Biochemist: The target is immunity protein 22 of a Bacillales polymorphic toxin system: MAIYYFLFEAIPHEDNPERKEYSGAFVNCWVNSSDVNFALKSATSYVNDQGWEIIDVDEQNIVNRERYEEDDELEESLDCFDQAVNLGISAIFYTWPYDD

The starting antibody Fv, with each chain numbered sequentially, is: VH: QVQLVQSGAEVKKPGASVKVSCKASGYSFGFDKITWVRQAPGQGLEWMGWIRPFDGSTNYAQRLQGRVTMTTDTSTSTAYMELRSLRSDDTAVYYCARGVRGEYEYAGSYLDPWGQGTLVTVSS VL: DIQMTQSPSSLSASVGDRVTITCRASQSIDNFLNWYQQKPGKAPKLLISAASRLLSGVPSRFSGSGSGTDFTLTISSLQPDDFATYYCQQKLSTQKTFGQGTKLEIK

Structural biologist: Every structure and binding outcome here comes from computation, not measurement.

Biochemist: What does the first step, heavy-chain G108Y/S109Y with light-chain K96M, do?

Structural biologist: Computed binding goes down sharply. Originally, heavy-chain S109 hydrogen-bonds to target D56, while light-chain K96 forms a salt bridge with it. The variant has no reliable pose, but methionine cannot replace that charge, and the tyrosines may crowd the site.

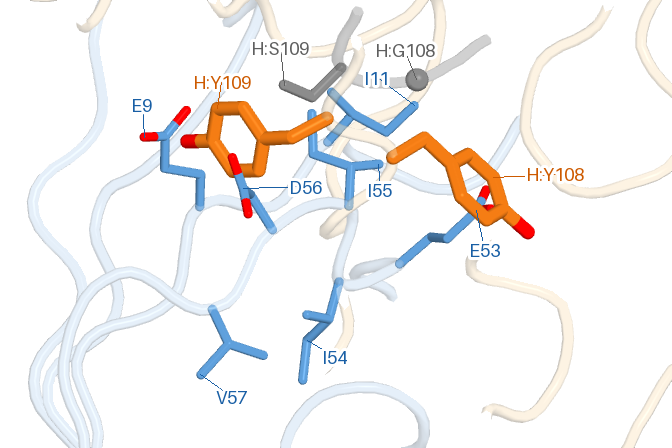
Heavy-chain G108Y/S109Y overlaid on the earlier pose near target I55 and D56, with old side chains gray, new ones orange and target residues blue. Here and below, any dashes link polar atoms that lie close in one sampled model; only those that persist from model to model count as bonds in the text.

Biochemist: And heavy-chain R52K/R101Y with light-chain K91R?

Structural biologist: They are predicted to destabilize the complex greatly. Beforehand, heavy-chain R52 pairs with target D58, heavy-chain R101 rests on target W96, and light-chain K91 pairs with target D56. Two edits preserve charge but alter reach; without a dependable pose, the cause stays open.

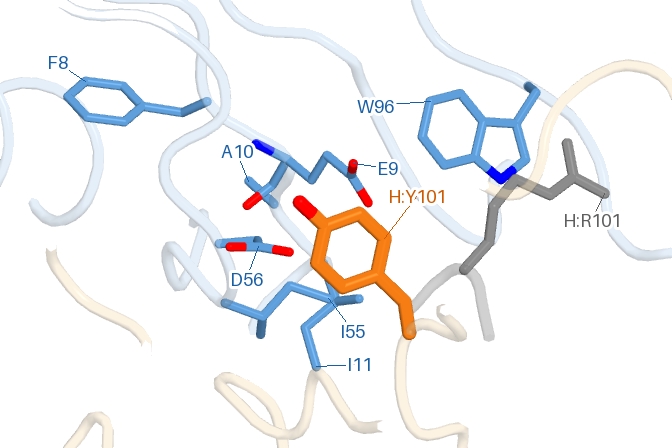
Heavy-chain R101Y overlaid on the earlier pose near target E9 and W96.

Biochemist: What about heavy-chain W50K with light-chain K91R/L92M?

Structural biologist: The modelled interaction gets much weaker. In the running best, heavy-chain W50 lies against target D58 and light-chain L92 against target L40. Flexible replacements may fit less snugly, though their placement is uncertain.

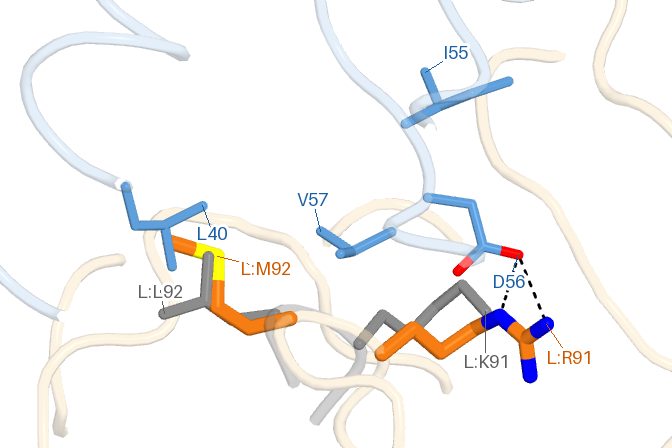
Light-chain K91R/L92M near target L40 and D56.

Biochemist: How does light-chain F32K/T94I fare?

Structural biologist: It is predicted to bind more weakly. Light-chain F32 normally covers target I54 and I55, and light-chain T94 meets target V57 and E59. The new contacts are unresolved, but lysine plausibly suits those hydrophobic isoleucines poorly.

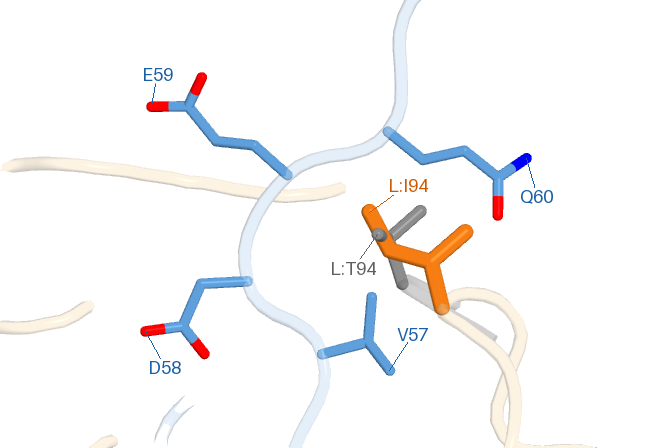
Light-chain T94I near target V57 and E59.

Biochemist: And heavy-chain W50N/G108I?

Structural biologist: The predicted effect is negative. The edits remove the ring against target D58 and add bulk where glycine just grazes target I55. Either could hurt, and no trustworthy pose separates them.

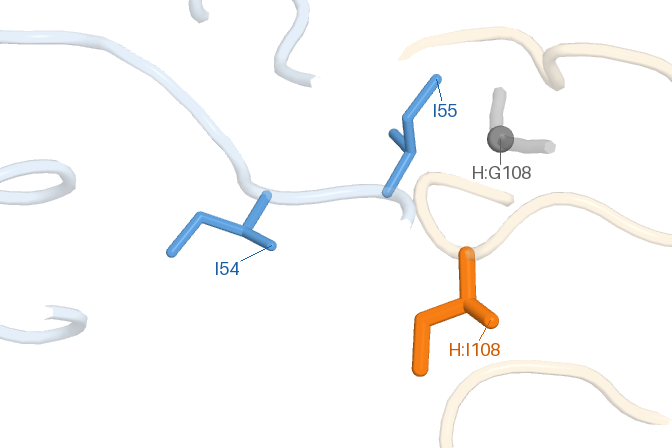
Heavy-chain G108I near target I54 and I55.

Biochemist: What happens with heavy-chain G108L/S109V and light-chain K91I?

Structural biologist: Computed binding falls steeply. The docking is uncertain, but hydrocarbon replaces both a hydroxyl and a positive charge that engaged target D56, probably leaving that aspartate short of partners.

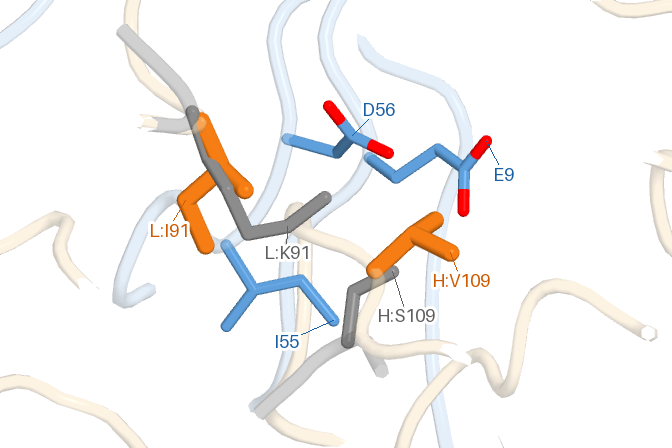
Heavy-chain S109V and light-chain K91I overlaid on the earlier pose near target D56.

Biochemist: And heavy-chain R101G with light-chain R53K/L92F?

Structural biologist: That variant is predicted to bind far more weakly. Glycine removes the side chain touching target W96, lysine shortens the partner of target E53, and phenylalanine enlarges the partner of target L40. No clear pose shows which matters.

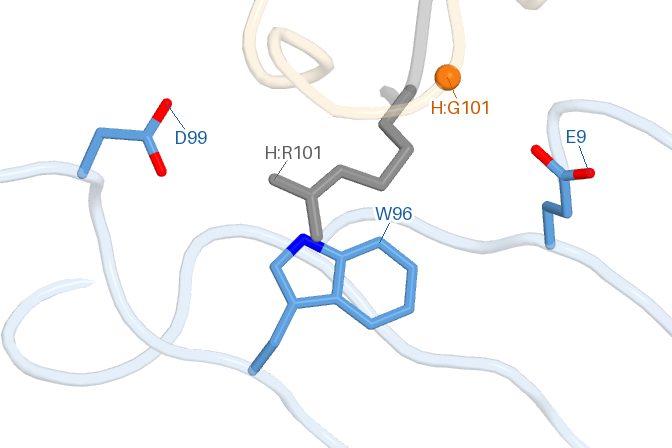
Heavy-chain R101G near target W96 and D99.

Biochemist: What about heavy-chain G30T/Y110A with light-chain F32I?

Structural biologist: Computed binding goes up sharply, and all three edits enter the running best. Light-chain I32 keeps the packing against target I54 and I55, while neither heavy-chain position has a persistent target contact before or after.

The pose shifts: light-chain N31 now hydrogen-bonds to target E53, light-chain A50 touches that glutamate, and light-chain R53 meets target I11. Heavy-chain S109 loses its hydrogen bond to target D56. The smaller side chains may let the antibody settle differently, but no single edit can take credit.

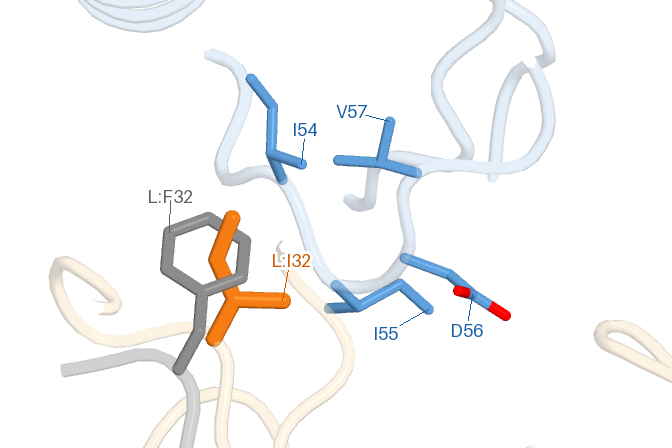
Light-chain F32I near target I54 and I55.

Biochemist: From there, what does heavy-chain E105D with light-chain I32F/K91R do?

Structural biologist: The predicted effect is strongly negative. The restored phenylalanine touches target I54 but misses I55. Arginine keeps the salt bridge to target D56 but loses the packing there and the backbone hydrogen bond with target V57. The previous step's new light-chain contacts also vanish, suggesting that bulk undoes the fit. Heavy-chain position 105 still makes no lasting contact.

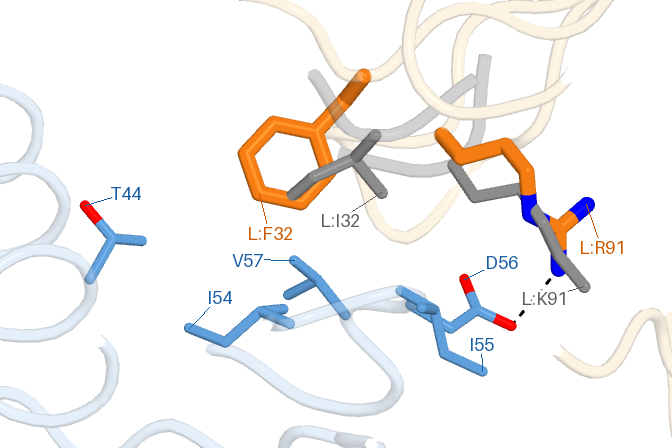
Light-chain I32F/K91R near target I54, I55, D56 and V57.

Biochemist: And heavy-chain F31L/Y106W with light-chain L92E?

Structural biologist: The modelled interaction weakens greatly. Heavy-chain W106 gains contact with target D99, and heavy-chain position 31 stays unengaged. Light-chain E92 still touches target L40, but placing an acid against leucine, on an already acidic target, may be costly.

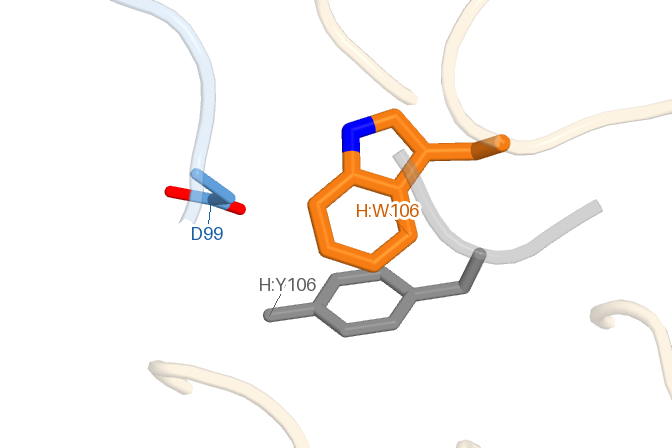
Heavy-chain Y106W near target D99.

Biochemist: How about heavy-chain E105K with light-chain I32F/K91L?

Structural biologist: They are predicted to destabilize the complex severely. No convincing pose emerges, but leucine cannot keep the salt bridge from light-chain K91 to target D56, and the bulky ring returns at the position facing target I54 and I55.

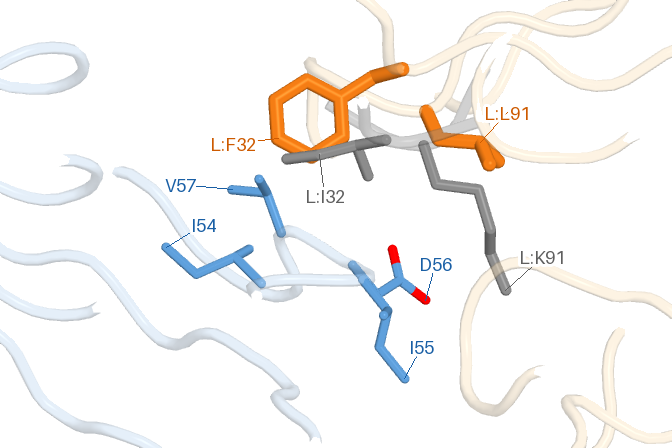
Light-chain I32F/K91L near target I54, I55 and D56.

Biochemist: And light-chain L92I/T94N?

Structural biologist: Computed binding drops a long way. The original side chains sit against target L40 and E59, respectively. Such modest chemical changes suggest that shape matters here, although the variant cannot be placed reliably.

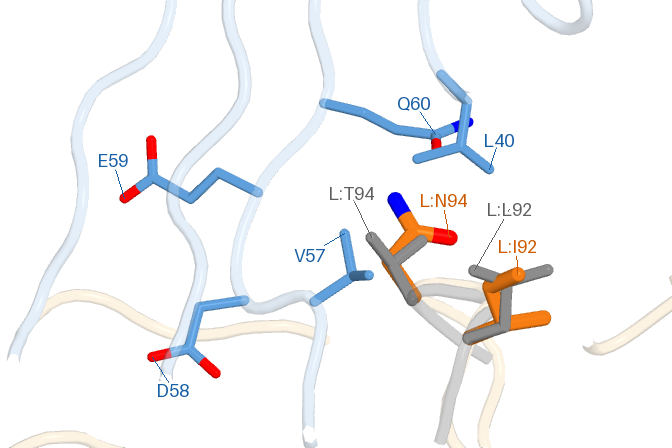
Light-chain L92I/T94N near target L40 and E59.

Biochemist: What comes of heavy-chain E105R with light-chain K96R?

Structural biologist: It is predicted to bind much more weakly. Yet heavy-chain R105 gains packing with target Y98 and a salt bridge to target D100, and light-chain R96 keeps lysine's contacts while adding target D58. Elsewhere, heavy-chain contacts grow, while light-chain A50 leaves target E53 and light-chain R53 loses its hydrogen bond to target P12. The contacts don't readily explain so large a fall.

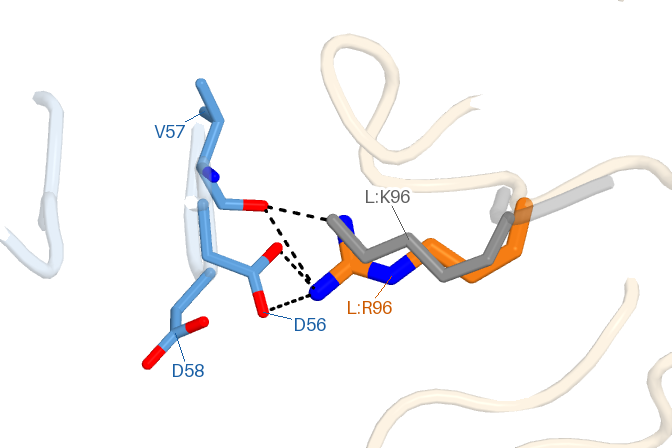
Light-chain K96R near target D56, V57 and D58.

Biochemist: And heavy-chain Y104N with light-chain I32V?

Structural biologist: The modelled interaction gets stronger, so both join the running best. Heavy-chain N104 hydrogen-bonds to the backbone of target D99, whereas tyrosine had no stable contact. Valine preserves the packing on target I54 and I55. Heavy-chain E103 also gains a salt bridge to target R19 and a backbone hydrogen bond with target S23. That loop may sit better, though neither edit is tested alone.

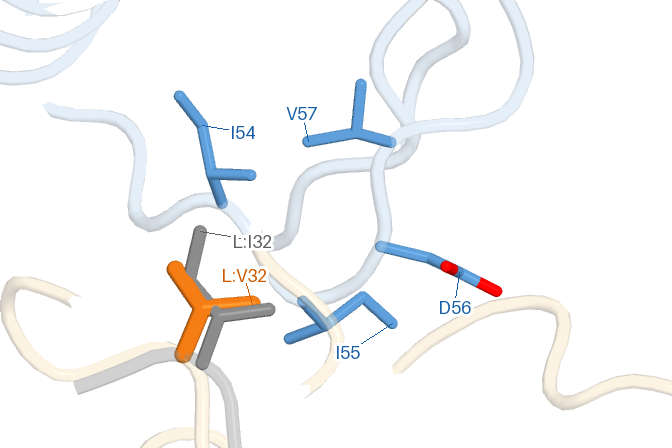
Light-chain I32V near target I54 and I55.

Biochemist: What about light-chain N31L/A50R?

Structural biologist: Computed binding is essentially unchanged, so the running best stays. Leucine gives up the hydrogen bond to target E53. Arginine, where alanine only brushed the surface, lies along target E53, I54 and I55, pairing with the glutamate and hydrogen-bonding to the target I54 backbone. Gain and loss may cancel.

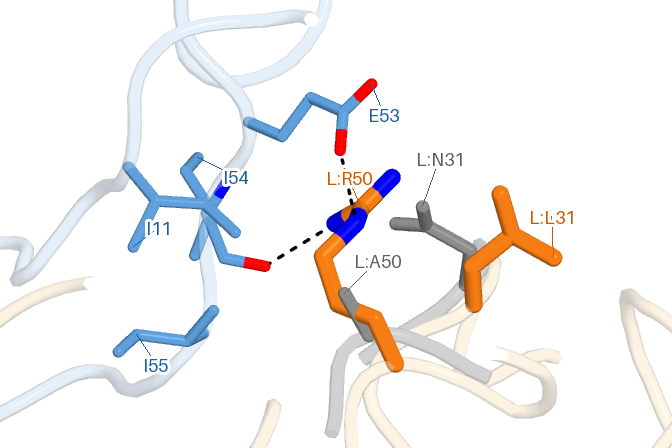
Light-chain N31L/A50R near target E53, I54 and I55.

Biochemist: Which design is best overall?

Structural biologist: The one carrying heavy-chain G30T/Y104N/Y110A and light-chain F32V, predicted to bind far more tightly than the start: VH: QVQLVQSGAEVKKPGASVKVSCKASGYSFTFDKITWVRQAPGQGLEWMGWIRPFDGSTNYAQRLQGRVTMTTDTSTSTAYMELRSLRSDDTAVYYCARGVRGENEYAGSALDPWGQGTLVTVSS VL: DIQMTQSPSSLSASVGDRVTITCRASQSIDNVLNWYQQKPGKAPKLLISAASRLLSGVPSRFSGSGSGTDFTLTISSLQPDDFATYYCQQKLSTQKTFGQGTKLEIK

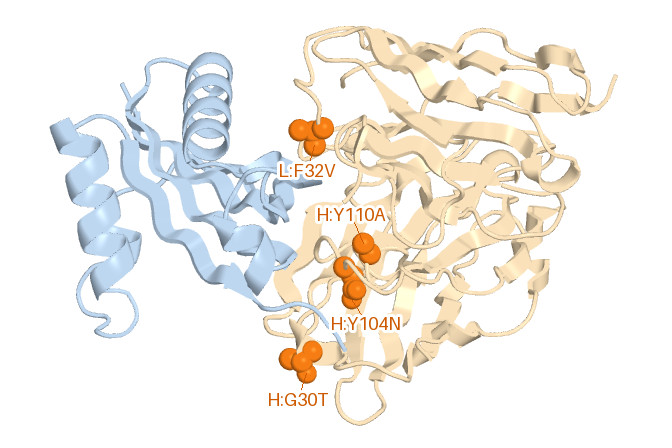
The final complex, with target pale blue, binder pale orange and side chains differing from the start as orange spheres.

Biochemist: So what does this target want?

Structural biologist: The predictions favor well-placed positive charges along its acidic strands. Heavy-chain K33 pairs with target E9, D56 and D58, and heavy-chain R52 with target E59. Light-chain K91 and K96 hold target D56 and the V57 backbone, while light-chain R53 and N31 engage target E53.

They also favor a compact hydrophobic residue at light-chain 32 against target I54 and I55, leucine at light-chain 92 against target L40, and tryptophan at heavy-chain 50 against target D58. Polar loop residues complete the interface: heavy-chain R101 and N104 reach target D99, and heavy-chain E103 reaches target R19.

They disfavor replacing light-chain K91 or K96, even with arginine, altering light-chain L92 or T94, and enlarging heavy-chain G108, although each warning rests on combined edits. Extra salt bridges alone do not ensure stronger predicted binding.